Biochemist: What surface of the target does this binder cover?

Structural biologist: A patch of helices, a strand and a loop on GMP synthase from a Cloacimonadota bacterium. The binder is a nanobody. All structures and binding effects here are computed predictions, not laboratory measurements.

Biochemist: These are the sequences, numbered sequentially rather than by an antibody scheme.

Target: MLTDEFDWLELLGEWLRYFAKKHVPILGICFGHQIIAHAWGGKVLDNPNGIEVGTKQIDFRKEVKNDQLLKEYYPVINAQVSHVQSVITLPEDTIVLASSKQEPYQAFRIGENIWGLQFHPEFNADIIKKLIVSKDKKYPGKIDVDRLLAEVKETPESYSILRKFGEIVTSNS

Starting nanobody: QVQLQESGGGLVQAGGSLRLSCAASGNIYDIFRMGWYRQAPGKEREFVAAINYSGGTDYADSVKGRFTISRDNAKNTVYLQMNSLKPEDTAVYYCASRKGLYWGQGTQVTVSS

Predicted structure:
Amino acid sequence: MLTDEFDWLELLGEWLRYFAKKHVPILGICFGHQIIAHAWGGKVLDNPNGIEVGTKQIDFRKEVKNDQLLKEYYPVINAQVSHVQSVITLPEDTIVLASSKQEPYQAFRIGENIWGLQFHPEFNADIIKKLIVSKDKKYPGKIDVDRLLAEVKETPESYSILRKFGEIVTSNS
Amino acid sequence: QVQLQESGGGLVQAGGSLRLSCAASGNIYDIFRMGWYRQAPGKEREFVAAINYSGGTDYADSVKGRFTISRDNAKNTVYLQMNSLKPEDTAVYYCASRKGLYWGQGTQVTVSS
Repeated sequence: MLTDEFDWLELLGEWLRYFAKKHVPILGICFGHQIIAHAWGGKVLDNPNGIEVGTKQIDFRKEVKNDQLLKEYYPVINAQVSHVQSVITLPEDTIVLASSKQEPYQAFRIGENIWGLQFHPEFNADIIKKLIVSKDKKYPGKIDVDRLLAEVKETPESYSILRKFGEIVTSNS
Repeated sequence: QVQLQESGGGLVQAGGSLRLSCAASGNIYDIFRMGWYRQAPGKEREFVAAINYSGGTDYADSVKGRFTISRDNAKNTVYLQMNSLKPEDTAVYYCASRKGLYWGQGTQVTVSS
């Protein structure tokens, strides 16, 4: 209904595929991760493992060691996470780079220059604390607010992914 | 702009233990991933162990189970606990950040039989 009414997801997908053919580096974060998966033929639904919110451990697969964006983060980082939906089916020829306990596709790559991250490298601890409280209000009884708040920590290593992506973009120009 | 200062090297008998330290200063982004390499006389420098800011570790096969890398993020200091040392562990041990973009001056470890 919403997507049919606006039809913007299909137009955005066309633009993403166009820039991918031009070898433009693309980074999709959270909703952007899901949009990229959709644009290349994947499927997005509610996360069957429930709401994932808070500071979470992101486990990188060995395939990441050859990845220009994420290789320095092997084998694990902590990152801020907030999502209700997930990529359930990845596009063909997608390389899975990372997971968390609740999300098997925390990071993926398509081709050489298209990355999707379900976690939020741009968030800090203060932002995720607010989102934990907000998710509890919106979905009462679905998360353990006190435990999640106690587990929050700063994630400057995750934030550095944005700097690394900027370096990739400027070296391709 | 990264400075790495090793300490803790020395002479030890086979089967013994040593703990190396590496204090780091400079741009935090350049020291998120830190590690140890070593170079024996007449050989190429080789990877030993690495640790990132979040505590993820990686080890060379030759040291797994004997060496443990750890870090104290408040002090920006990385440690290498070396147990069950063998004569073939004799080398200059170098602290490195970003897979060898930056190097310390090295500390000698000598394991006698």

Where do they meet?

Structural biologist: The binder's CDR1 lies against the target helix carrying Pro156, Glu157 and Ser160. CDR2 reaches that helix and the strand from Val76 to Asn78, while CDR3 meets the target's Glu72.

Biochemist: Taking the starting nanobody as our baseline, is Ser54 to Phe in CDR2 predicted to be an improvement?

Structural biologist: No, a large step backward. The binder's serine rests against the target's Ile77 and hydrogen bonds to Glu157 and the Asn78 backbone. With phenylalanine, no reliable binding arrangement emerges. The ring is probably too bulky for this polar spot.

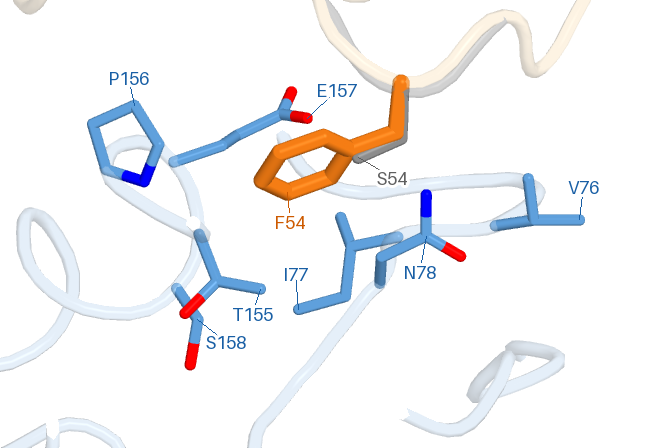
Ser54 to Phe near the target's Ile77, Asn78 and Glu157, with the old side chain gray, the new one orange and target residues blue. Dashes in these pictures mark polar contacts in a single prediction; the discussion ignores those that don't recur across predictions.

Biochemist: True or false: Asn52 to Asp, also in CDR2, weakens predicted binding.

Structural biologist: True, greatly. The binder's asparagine hydrogen bonds to the target's Val76 backbone and lies against Glu157. The aspartate variant cannot be placed with confidence, perhaps because it brings negative charge close to that glutamate.

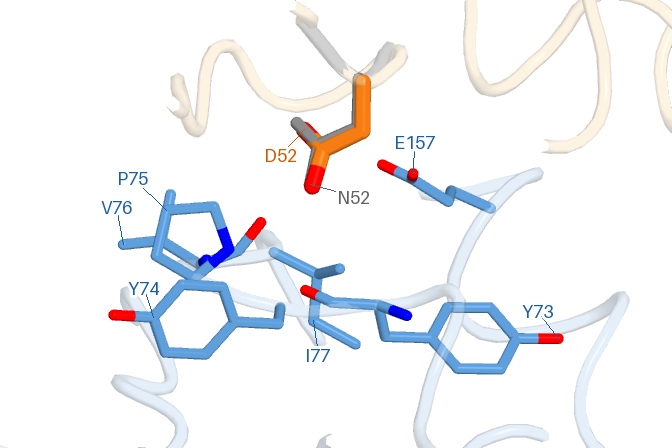
Asn52 to Asp beside the target's Val76 and Glu157.

Biochemist: Does Phe32 to Leu in CDR1 make the modelled binder stickier?

Structural biologist: Yes, stickier. Leucine keeps phenylalanine's contacts with the target's Pro156 and Glu157 but gives up Ser160, while the binder's Tyr29 gains Pro156 and Tyr159. The smaller side chain may let CDR1 settle better against the helix. That gain comes despite the binder's Arg33 losing its hydrogen bond to the target's Tyr74, and Arg98 its salt bridge to Glu72. This variant becomes the baseline.

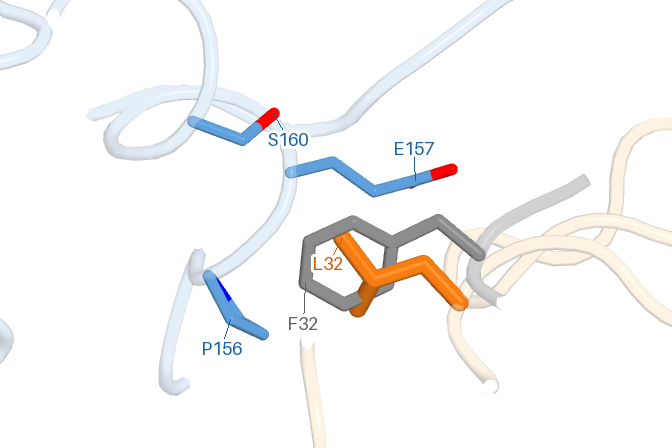
Phe32 to Leu with the target's Pro156, Glu157 and Ser160.

Biochemist: Briefly: Ile31 to Leu, next door, and binding?

Structural biologist: Essentially no predicted effect. Neither side chain touches the target consistently, which probably explains it. Isoleucine stays.

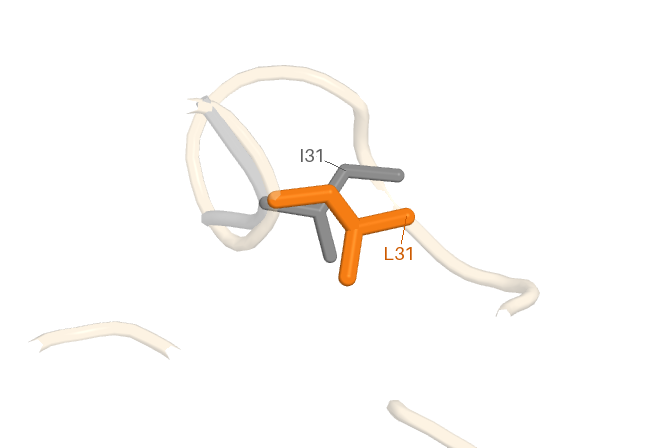
Ile31 to Leu, with no target residue close enough to draw.

Biochemist: Which way does the computed affinity move with Leu32 to Lys?

Structural biologist: Sharply downward. Leucine sits against the target's Pro156 and Glu157, whereas lysine leaves the binder's placement uncertain. A nearby glutamate might seem inviting for a positive charge, but this position appears to need nonpolar packing.

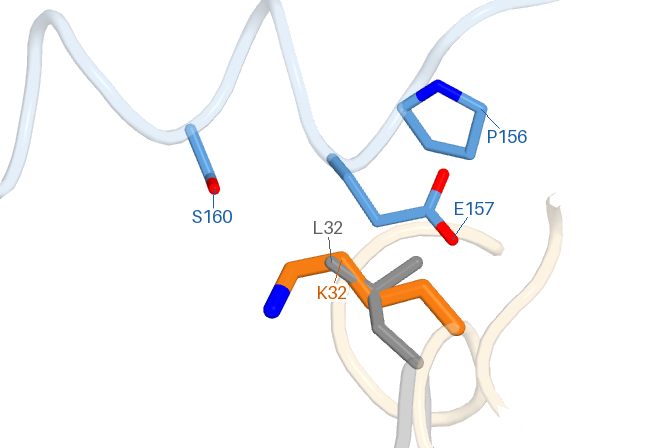
Leu32 to Lys near the target's Pro156, Glu157 and Ser160.

Biochemist: How does Lys99 to Asp in CDR3 fare against the baseline?

Structural biologist: Far better in the prediction. The lysine has no lasting contact, and aspartate only grazes the target's Lys71 and Glu72. However, the binder's Arg33 now rests on Glu72 and hydrogen bonds to the backbones of Glu72 and Tyr74, though Asn52 loses contact with Glu157. The benefit may be indirect, with aspartate helping to position the arginine or complementing Lys71. The new baseline carries Leu32 and Asp99.

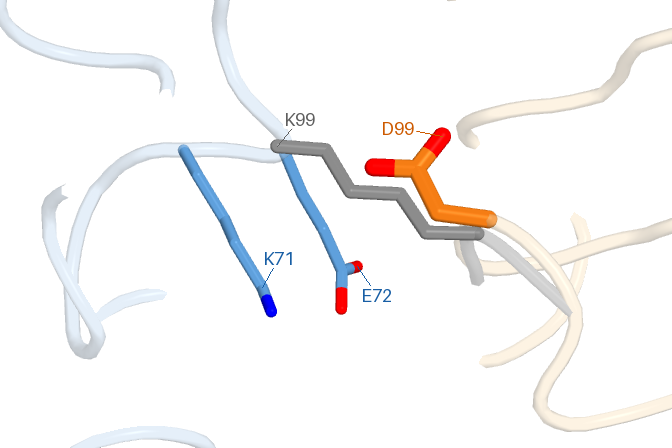
Lys99 to Asp beside the target's Lys71 and Glu72.

Biochemist: Is Asn52 to Ser expected to improve on that?

Structural biologist: No, it is a step backward. In this baseline, the binder's Asn52 hydrogen bonds to the target backbone at Tyr73, Tyr74 and Val76. The shorter serine keeps only the Val76 bond. That loss may contribute, though it need not be the whole explanation.

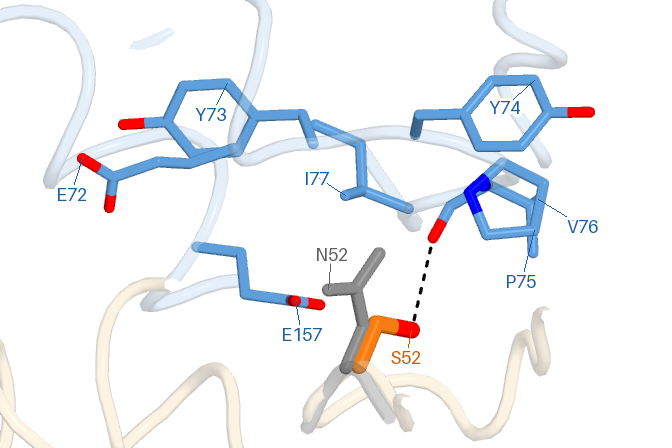
Asn52 to Ser with the target's Tyr73, Tyr74 and Val76.

Biochemist: True or false: the Ser54 to Asn variant is predicted to bind less tightly than the baseline.

Structural biologist: False; they are roughly equal. Asparagine retains the contact with the target's Ile77 and the bond from its own backbone to Glu157. Serine's other hydrogen bonds disappear, as does the bond from the binder's Arg33 to Glu72. Modest size and polarity seem to matter more here than those particular bonds. Serine stays.

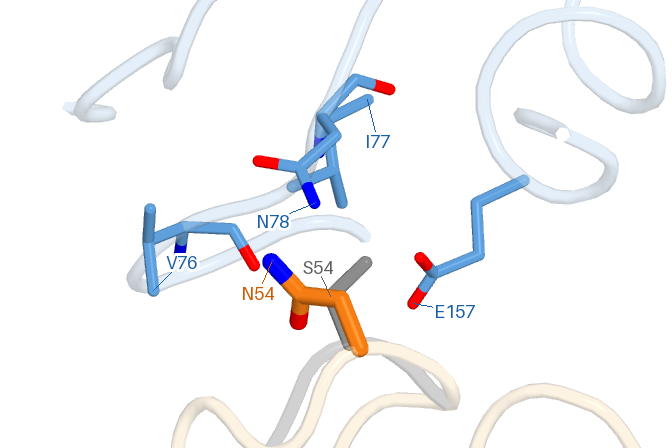
Ser54 to Asn near the target's Ile77, Asn78 and Glu157.

Biochemist: Would Gly56 to Ile in CDR2 make it stickier?

Structural biologist: No, less sticky by prediction. Glycine just brushes the target's Pro75 and Val76, and isoleucine packs against both. But the binder's Asn52 trades its bonds to Tyr73 and Tyr74 for contact with Glu157, and Tyr53 loses its packing on Glu157. The added bulk may shift CDR2, costing more than it contributes.

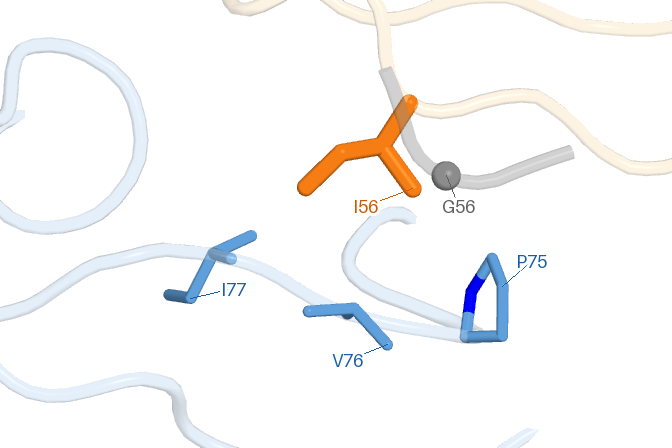
Gly56 to Ile beside the target's Pro75 and Val76.

Biochemist: In short, what does Leu32 to Ser do to binding?

Structural biologist: It impairs predicted binding. Serine loses the target's Pro156 and hardly reaches Glu157. The binder's Ile28 picks up Pro156, apparently without making up the difference. Together with phenylalanine and lysine, this suggests a preference for a medium-sized hydrophobic side chain.

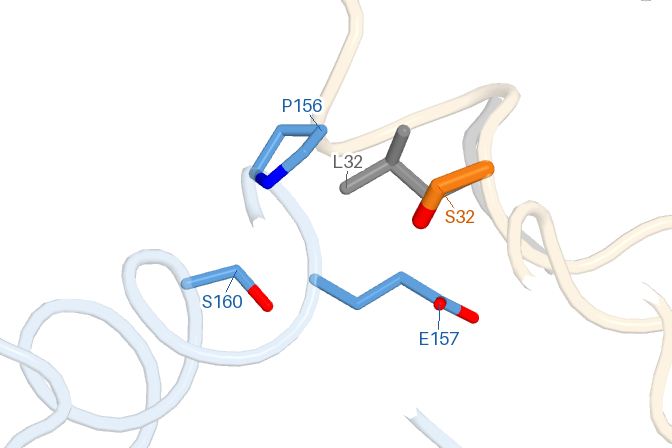
Leu32 to Ser with the target's Pro156, Glu157 and Ser160.

Biochemist: Where does the expected affinity go with Arg98 to Glu in CDR3?

Structural biologist: Steeply down. The baseline arginine forms salt bridges with the target's Glu72 and Glu167, despite the positive Lys164 nearby. Glutamate forfeits both and sets its own negative charge beside Glu72. The binder's Arg33 also lets go of Glu72 and Tyr74, so the disruption seems to spread.

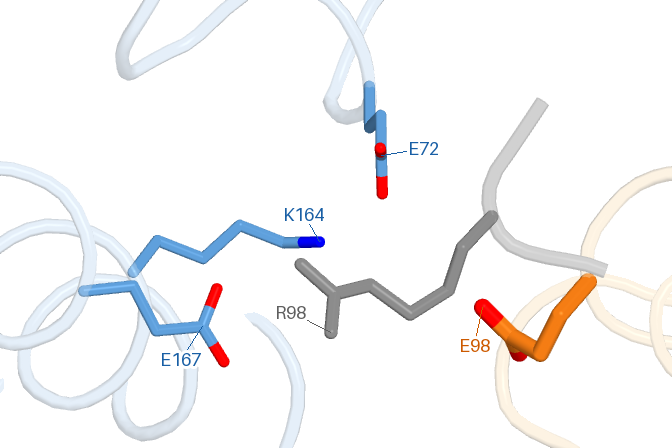
Arg98 to Glu among the target's Glu72, Lys164 and Glu167.

Biochemist: And how does Arg33 to Asp in CDR1 compare with the baseline?

Structural biologist: It is predicted to fare much worse. Arginine lies against the target's Glu72 and bonds to the backbone there and at Tyr74. Aspartate yields no dependable model of the complex. It is short, cannot donate those hydrogen bonds, and is probably repelled by Glu72.

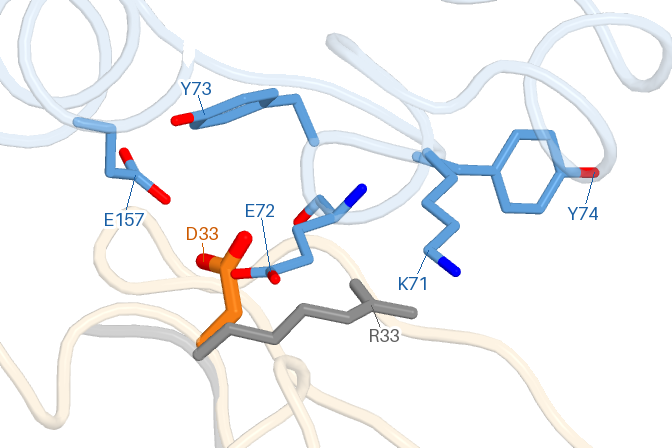
Arg33 to Asp near the target's Glu72 and Tyr74.

Biochemist: Is Asp99 to Pro a predicted improvement?

Structural biologist: No, a major setback. Aspartate's light touch on the target's Lys71 and Glu72 disappears. The binder's Arg33 also loses Glu72, and Asn52 loses its Tyr73 bond while regaining contact with Glu157. Proline removes the charge and constrains the backbone, and either could matter. As with lysine here, the effect seems to run through other residues.

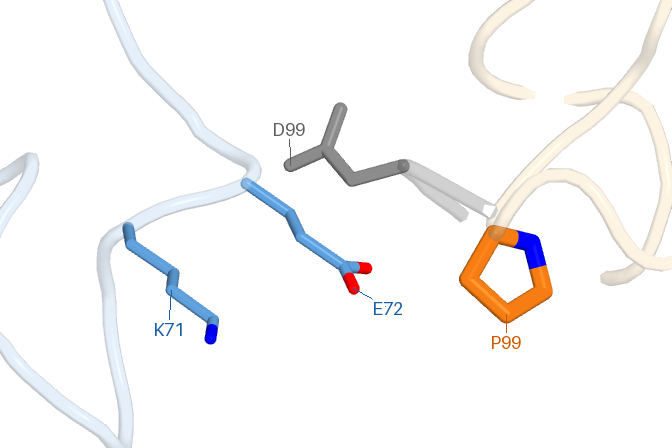
Asp99 to Pro beside the target's Lys71 and Glu72.

Biochemist: True or false: Arg98 to Gln loosens binding in the model.

Structural biologist: True, though less than glutamate does. Glutamine makes neither salt bridge and only skims the target's Glu72, and the binder's Arg33 again loses Glu72 and Tyr74. Positive outranks neutral, which outranks negative, suggesting that charge matters here.

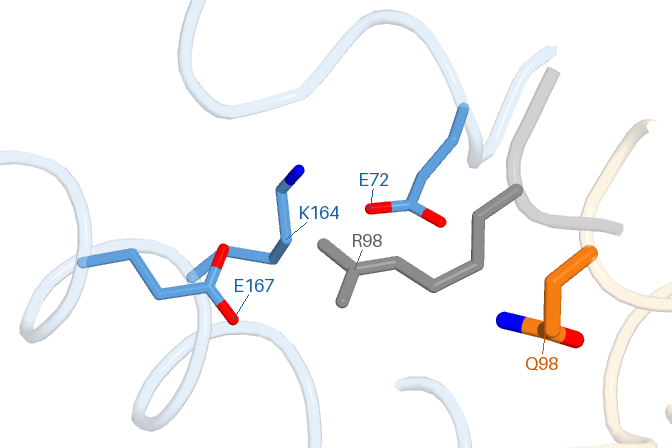
Arg98 to Gln with the target's Glu72, Lys164 and Glu167.

Biochemist: Does Asn52 to Gly make the binder stickier?

Structural biologist: No, it is predicted to be about equally sticky. Glycine drops all of asparagine's hydrogen bonds to the target backbone and has only a faint contact with Glu157. The contacts do not explain this tolerance, especially given serine's result. Asparagine stays.

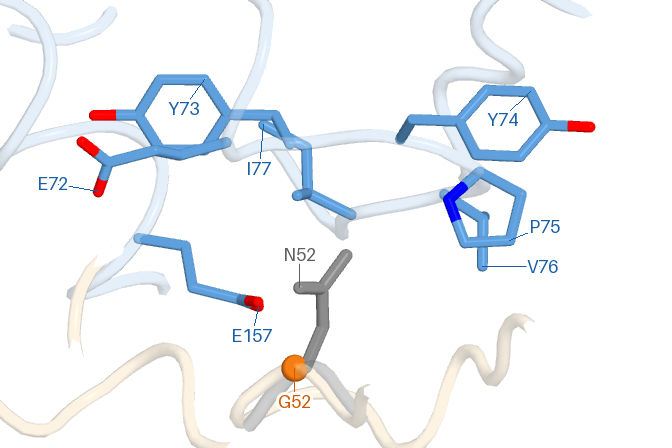
Asn52 to Gly near the target's Tyr73, Tyr74, Val76 and Glu157.

Biochemist: Briefly, Asn52 to Ala and binding?

Structural biologist: It impairs modelled binding severely. Alanine loses the same bonds and scarcely meets the target's Val76 and Glu157, while the binder's Ser54 loses its bond to Asn78. Since glycine is tolerated, missing hydrogen bonds alone cannot account for this. Asparagine and glycine both adopt backbone shapes that alanine disfavors, which is one possible explanation.

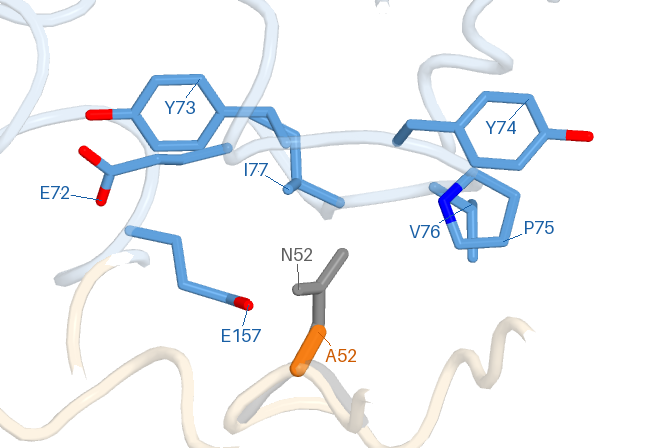
Asn52 to Ala with the target's Tyr73, Tyr74, Val76 and Glu157.

Biochemist: Which design comes out best overall?

Structural biologist: The one carrying Phe32 to Leu and Lys99 to Asp. It is predicted to bind far better than the start, with a confidently modelled interface.

Its sequence is: QVQLQESGGGLVQAGGSLRLSCAASGNIYDILRMGWYRQAPGKEREFVAAINYSGGTDYADSVKGRFTISRDNAKNTVYLQMNSLKPEDTAVYYCASRDGLYWGQGTQVTVSS

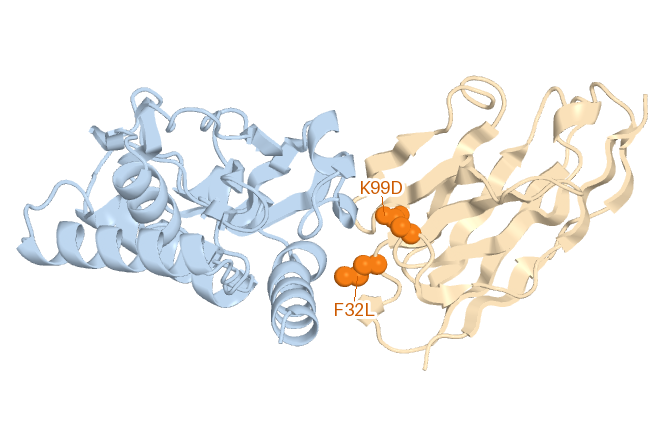
The final complex, with the target pale blue, the binder pale orange, and the substituted Leu32 and Asp99 side chains as orange spheres.

Biochemist: So what does this target want from a binder?

Structural biologist: Against the helix around the target's Pro156, the predictions favor a medium-sized hydrophobic residue, the binder's Leu32. Tyr29 and Tyr53 also pack there, though neither is varied. Around the target's Glu72 they favor the binder's Arg33 for backbone hydrogen bonds and Arg98 for salt bridges, with Asp99 in an apparently supporting role.

Along the target's loop and strand, they favor asparagine at binder position 52, with glycine tolerated, a small polar residue at 54, and glycine at 56. The binder's Asp58, also unvaried, pairs with the target's Lys65 and rests on Tyr74.

On the binder, they argue against negative charge at 33, 52 or 98, glutamine at 98, bulk at 54 or 56, lysine or serine at 32, serine or alanine at 52, and lysine or proline at 99.